# Mutating a minibinder against thymidine kinase

The starting design is a 63-residue minibinder that lays its second and third helices across a loop-rich surface of thymidine kinase.

Target sequence: MASLYFTYSAMNAGKSTSLLQVAHNYEERQQHVLLMTPALDDRAGKGRIASRLGIGRDAVSFTHRTDLAAVVRARYMQQAIDCVLIDEAQFLSEEQVWQLSSLADTDNIPVMCYGIRTDAFGNAFPGSAVLLAIADKLVEMKTICHCGRKATMSLRVDEQGNAIRMGQQIAIGGNDRYVSCCRKHWKEAMGLR

Starting binder sequence: MKRPEKLTPENVAKVLEEYVEYYKKNSPKKYKQAVAILTDFLERAKNLSDEGLEFFLDMMEDL

Modelled complex:
Amino acid sequence: MASLYFTYSAMNAGKSTSLLQVAHNYEERQQHVLLMTPALDDRAGKGRIASRLGIGRDAVSFTHRTDLAAVVRARYMQQAIDCVLIDEAQFLSEEQVWQLSSLADTDNIPVMCYGIRTDAFGNAFPGSAVLLAIADKLVEMKTICHCGRKATMSLRVDEQGNAIRMGQQIAIGGNDRYVSCCRKHWKEAMGLR
Amino acid sequence: MKRPEKLTPENVAKVLEEYVEYYKKNSPKKYKQAVAILTDFLERAKNLSDEGLEFFLDMMEDL
């Protein structure tokens, strides 16, 4: 009945907006959602999820070792929860992904995870790898390459627009940015076939 | 690998790099995931709280 979803994009752009829109849609139907986010505190502040437009919501923070099913079940005892929304799902542990699956399977609570699949070098994040393997539903958020094709890869570029390739040293807190592109153009920028 | 006594982005980056080298030698699958973790860390590092620094250490340790 309830499903585990993974909604993913080539990069973080638009992901939190989509998550917040789902939360809004539930609440318009007088349904209660629980928003959860890793305790990074790097963008929207402690325990918040925010879009690039500055619209944000409070969320329950968790560590990499938090038992997510236990947290949700404890909160469910105070108020029924109709859906769980997880931001930055690429950072979930394998154990945490299985805990979330038990909420769908045993507690009949839909769980919607939002995140990215890979880094700029094509390496899968741990949480994303498990979600891609076991989620009931996979939802791709479309982004566009400069060539007009669907973007499926994330490319890291320096301030001059040059691609950062595997093996290059990456400075802490540098001014690099990310662009999405199709796999063909990602390979070209990385010097691959 | 031991956690740094002082949690700074630079000290944490050093420990994460040691993990990447360890996984490169000992576990090719974990190596790729460790690279993803380190790469993302280096982008976020200047904005992470102490809890965020610890989150990345936890991720790397738990691979």

All structures and outcomes are computed rather than measured, with each mutant judged by how a structure predictor scores its interface.

At the center, binder residues R44, F55 and F56 gather around the target's hydrophobic L40 and F91. Helix 2 also reaches target F125, P126, I172 and Y178, while acidic side chains on helix 3 pair with target R65. Between these helices, binder S49 makes a backbone hydrogen bond to target L40. Mutations are always in the binder, and each mutant is compared with the parent sequence, the best design up to that point.

1. L53F enlarges a helix 3 leucine that has no consistent contact with the target. The mutant is far inferior by the score and is discarded. Phenylalanine finds no steady partner either, and helix 2 loses contacts with target N123, F125 and P126. The ring may disturb the binder's own packing and so shift the interface indirectly.

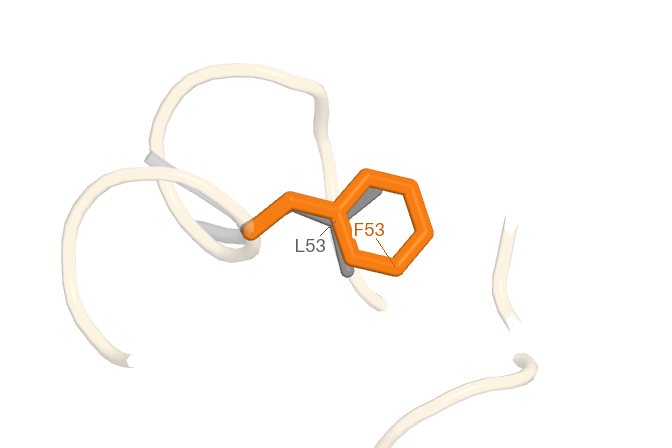
L53F, with the old side chain gray and the new one orange; target residues, blue in close-ups, are too distant to appear here. Dashes in these pictures mark polar contacts in a single prediction; the text goes by what most predictions agree on, which may be fewer bonds.

2. Q33S shortens a helix 2 glutamine resting against target P126, and E61N neutralizes a helix 3 glutamate paired with target R65. The result is a far poorer predicted binder, so the parent sequence stands. The mutant cannot be placed reliably on the target. Losing the salt bridge or the proline contact could matter, but the two effects cannot be separated.

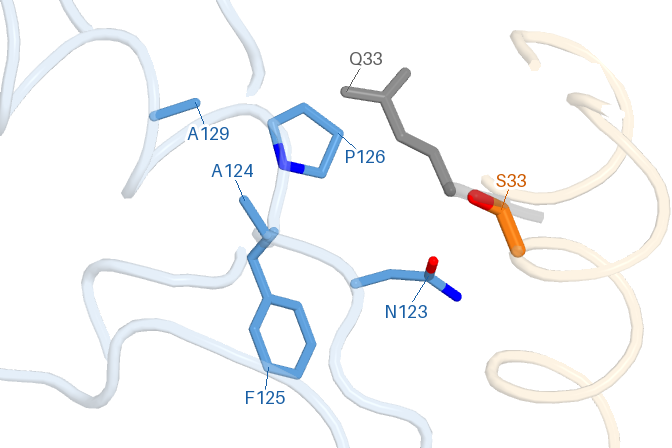
Q33S beside target N123, A124, F125, P126 and A129.

3. K46E reverses a charge near the end of helix 2, where lysine touches target G173. This mutant is superior by the score and becomes the parent sequence. Glutamate lies against both I172 and G173 of the target, although binder L42 loses its backbone hydrogen bond to G173 and binder R44 its salt bridge to target D42. No new salt bridge appears, so the benefit may come from a closer fit to the loop.

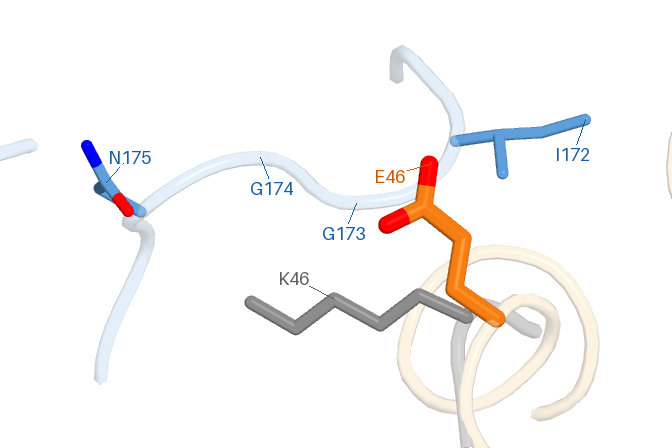
K46E with target I172, G173, G174 and N175.

4. R44K replaces the helix 2 arginine that lies across target L40 and F91 and forms a salt bridge with target E88. Predicted binding is poorer, and arginine stays. Lysine only grazes F91 and makes neither of the other contacts. Positive charge alone seems insufficient: arginine's reach and broad guanidinium group probably let it serve hydrophobic and acidic partners together.

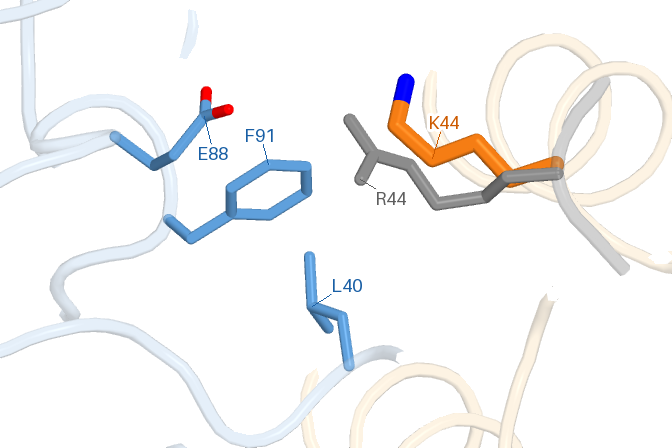
R44K among target L40, E88 and F91.

5. Q33Y puts an aromatic ring in place of the glutamine touching target P126. The mutant is a better predicted binder, and Y33 is carried forward. Tyrosine spreads over target A124, F125, P126 and A129, while binder I37 gives up its contact with P126. Wider coverage of this nonpolar patch plausibly helps in this sequence context.

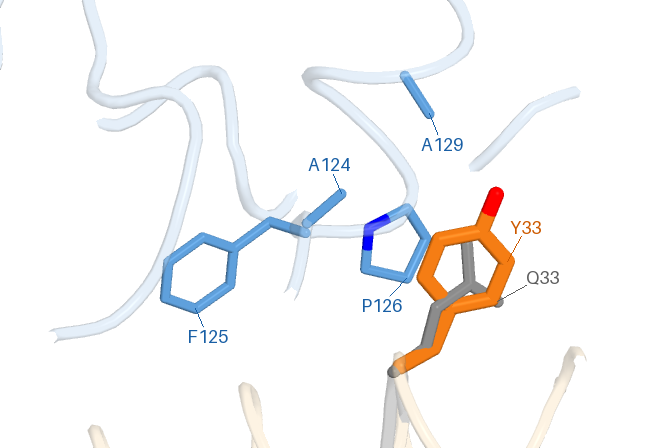
Q33Y with target A124, F125, P126 and A129.

6. D40A and E43D both shorten helix 2 side chains. Binder D40 sits against target F91 and F125, and binder E43 hydrogen-bonds to target Y178. By the score the double mutant is superior, and both mutations join the parent sequence. Alanine keeps the aromatic contacts, while the new aspartate retains the hydrogen bond and adds a salt bridge to target R156. Removing a carboxylate from hydrophobic surroundings and forming an ion pair could each help, but neither is tested alone.

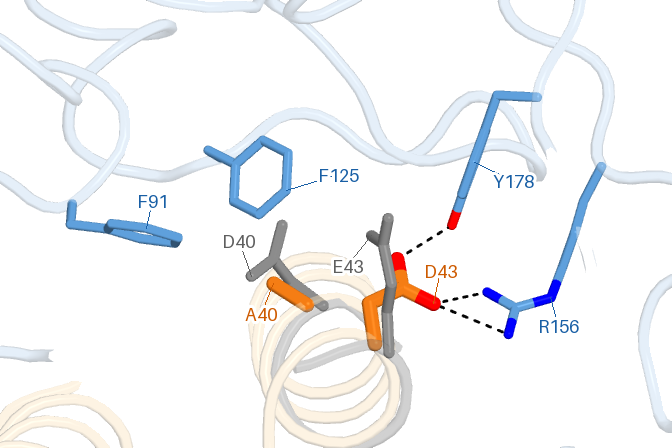
D40A and E43D with target F91, F125, R156 and Y178.

7. F56Y adds a hydroxyl to the helix 3 phenylalanine nestled against target L40 and F91. This gives a far poorer predicted binder, which is set aside. Tyrosine keeps F91 but loses L40, and binder S49 loses its hydrogen bonds to that leucine's backbone. The site probably cannot accommodate the hydroxyl's bulk and polarity without disturbing its neighbors.

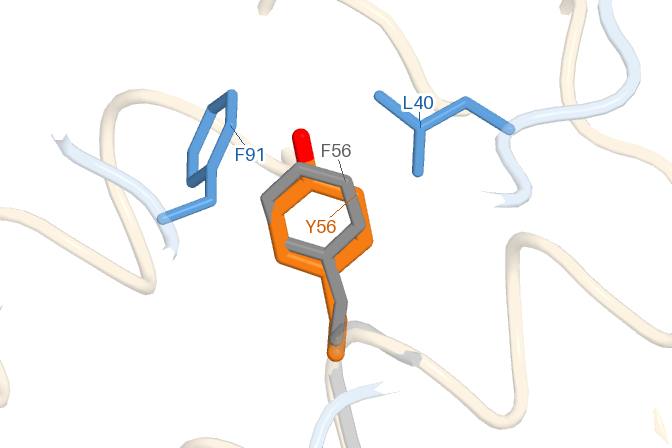
F56Y beside target L40 and F91.

8. D43I and D58T remove two acids. Binder D43 engages target R156 and Y178, while binder D58, on helix 3, touches target H64 and pairs with target R65. The combination is inferior by the score and is dropped. Both new side chains still touch the same partners, but the salt bridges are gone. Charge pairing therefore seems useful, although the cost at each position is unknown.

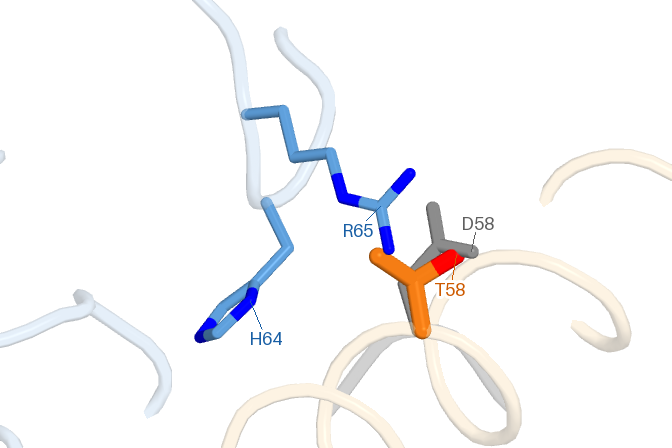
D58T next to target H64 and R65.

9. S49M lengthens the loop serine that hydrogen-bonds to the backbone of target L40. By the score this mutant is far inferior, so serine remains. The backbone bond moves to target D41, and methionine leans on target D41 and R43. These contacts apparently cannot replace the anchoring provided by a small hydroxyl-bearing residue.

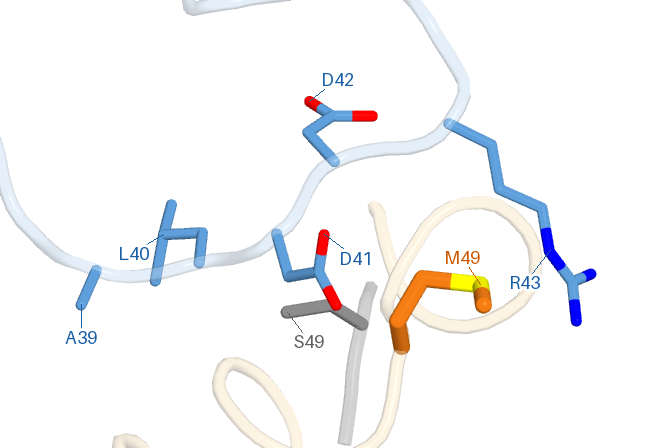
S49M along the target loop from A39 to R43.

10. E51F replaces a helix 3 glutamate that, in the parent sequence, touches target A39 and forms a salt bridge with target K46. Predicted binding is essentially unchanged, and the mutation is not adopted. The ring meets target A39 and R43, and binder S49 and G52 gain hydrogen bonds to the same loop. These gains may offset the loss of the salt bridge and of binder F56's contact with target L40.

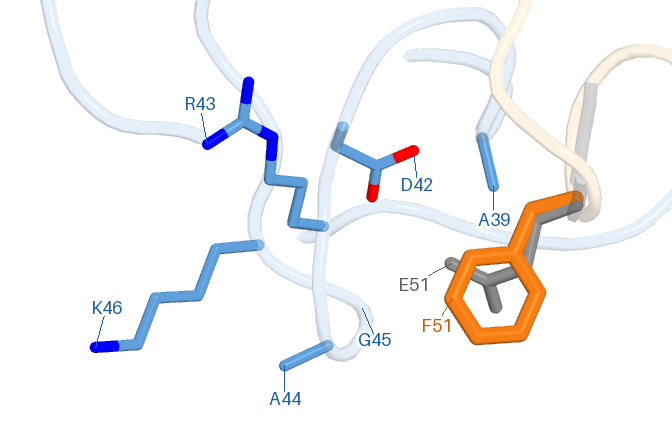
E51F near target A39, R43 and K46.

11. Y33E and A36Q alter adjacent turns of helix 2. The tyrosine covers the patch around target P126, and the alanine fits against target D119, N123 and F125. Together they make a poorer predicted binder, and neither is kept. Glutamate only brushes P126. Glutamine hydrogen-bonds to D119 and the backbone of target N123 and A124, but binder A40 loses F125. Charge beside a nonpolar patch, or crowding by the glutamine, may outweigh the added hydrogen bonds.

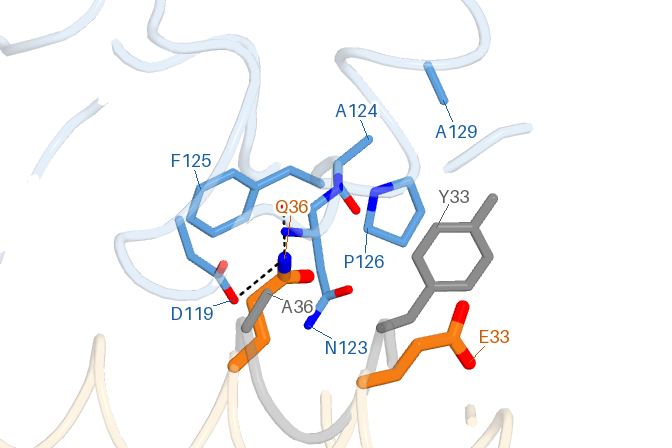
Y33E and A36Q with target D119, N123, A124, F125, P126 and A129.

12. F56L substitutes a smaller, aliphatic side chain for the ring contacting target L40 and F91. The mutant is inferior by the score, leaving phenylalanine in place. Leucine reaches both partners, though binder L42 loses target I172 and binder D58 loses target H64. Taken with F56Y, this suggests that the site prefers phenylalanine's particular size and shape as well as its hydrophobicity.

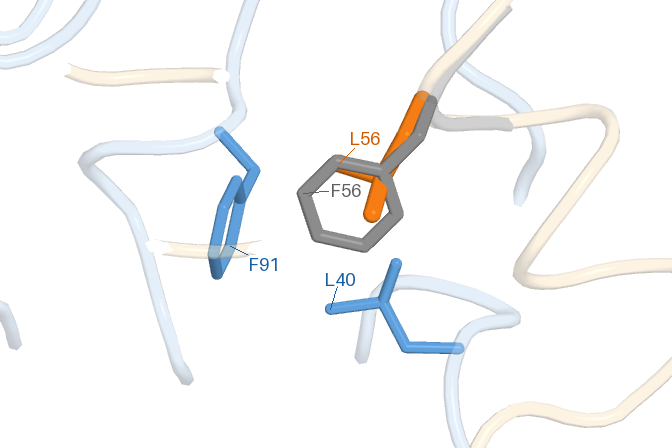
F56L with target L40 and F91.

13. Y33Q restores the original glutamine where tyrosine spans target A124, F125, P126 and A129. The two designs are about level by the score, and the parent sequence keeps tyrosine. Glutamine touches only P126, so the contacts do not explain the tie. The advantage seen in mutant 5 may depend on context, perhaps fading once D40A and E43D are present.

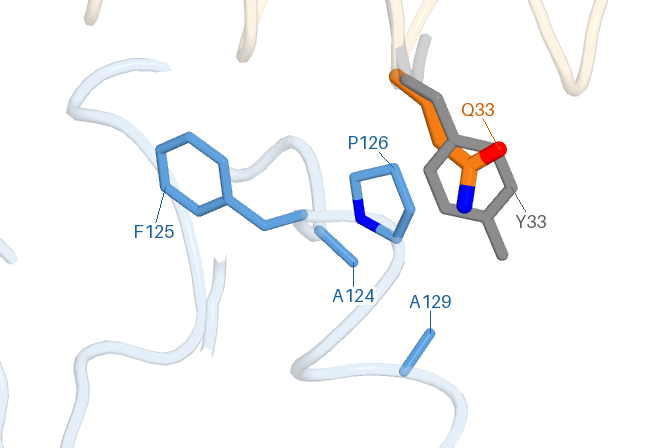
Y33Q beside target A124, F125, P126 and A129.

14. R3E reverses the charge of a loop arginine close to target R65. It comes with F55K, which replaces a helix 3 ring surrounded by target P38, L40, F62, T63, H64 and F91. The mutant is a far poorer predicted binder and is rejected. No dependable binding arrangement emerges. Placing lysine in a largely hydrophobic pocket is the likelier cause, but a contribution from R3E cannot be excluded.

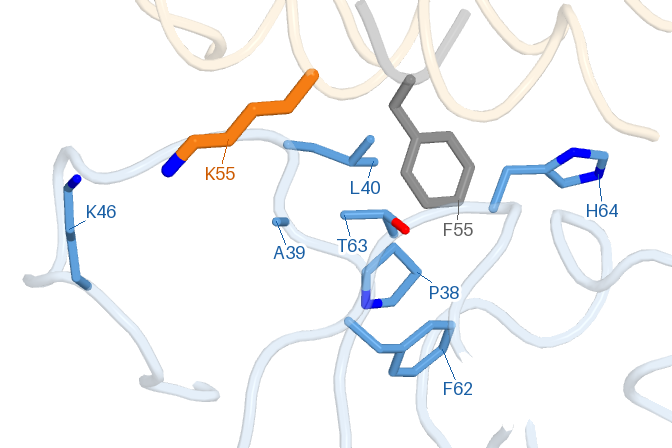
F55K, laid onto the parent sequence's pose, with target P38, L40, F62, T63 and H64.

15. E46D shortens the glutamate lying against target I172 and G173. The score shows no clear difference, and glutamate is retained. Aspartate makes only glancing contact with either residue. This weakens the closer-fit explanation for K46E: having an acid here, or simply removing lysine, may matter more.

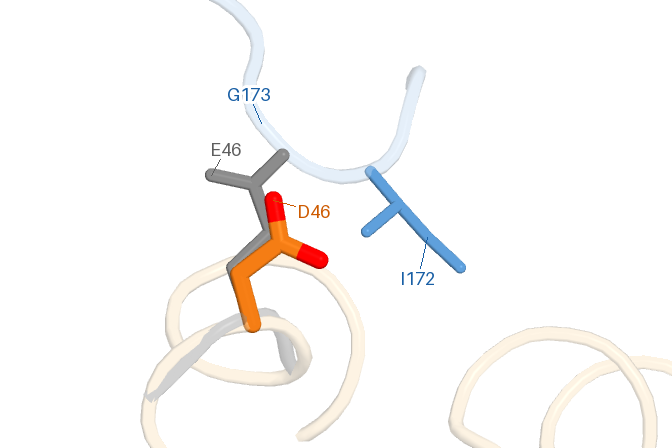
E46D beside target I172 and G173.

16. N47D places a negative charge at the end of helix 2, where asparagine touches target R43. The mutant is a comparable predicted binder, so the parent sequence is unchanged. Aspartate keeps the contact and adds a salt bridge to that arginine. The attraction may do little more than repay the cost of displacing water from the charges.

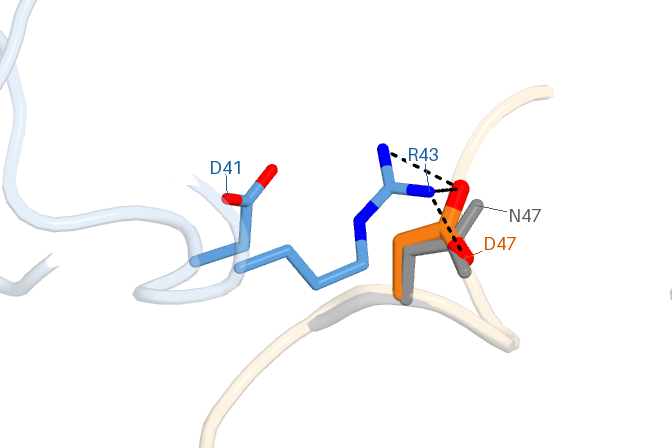
N47D near target D41 and R43.

The best design overall is mutant 6, which carries Q33Y, D40A, E43D and K46E. It is a far better predicted binder than the starting design, and its interface is modelled with confidence.

Final binder sequence: MKRPEKLTPENVAKVLEEYVEYYKKNSPKKYKYAVAILTAFLDRAENLSDEGLEFFLDMMEDL

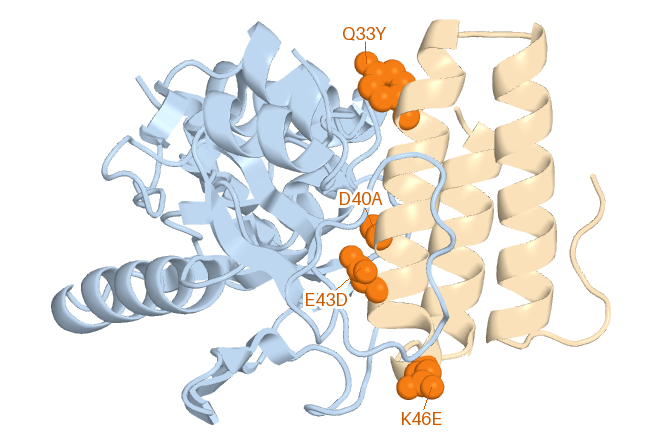
The final complex, with the target pale blue, the binder pale orange and the side chains changed by Q33Y, D40A, E43D and K46E as orange spheres.

The predictions favor a binder built around target L40 and F91. Binder position 56 does best with phenylalanine rather than tyrosine or leucine, position 44 with arginine reaching target E88, and position 49 with serine bonded to the target backbone. Evidence from paired mutations also supports phenylalanine at 55, small nonpolar residues at 36 and 40, and acids at 43, facing target R156, and at 58 and 61, facing target R65.

The edges appear more tolerant. Either acid serves at binder position 46, tyrosine or glutamine serves at 33 in the final background, and positions 47 and 51 accept the substitutions tried. The predictions argue against putting charged or polar groups into the hydrophobic sites of binder F55 and F56, stripping the acids that face target R156 and R65, and adding bulk at 49 or even at 53, which has no steady contact with the target.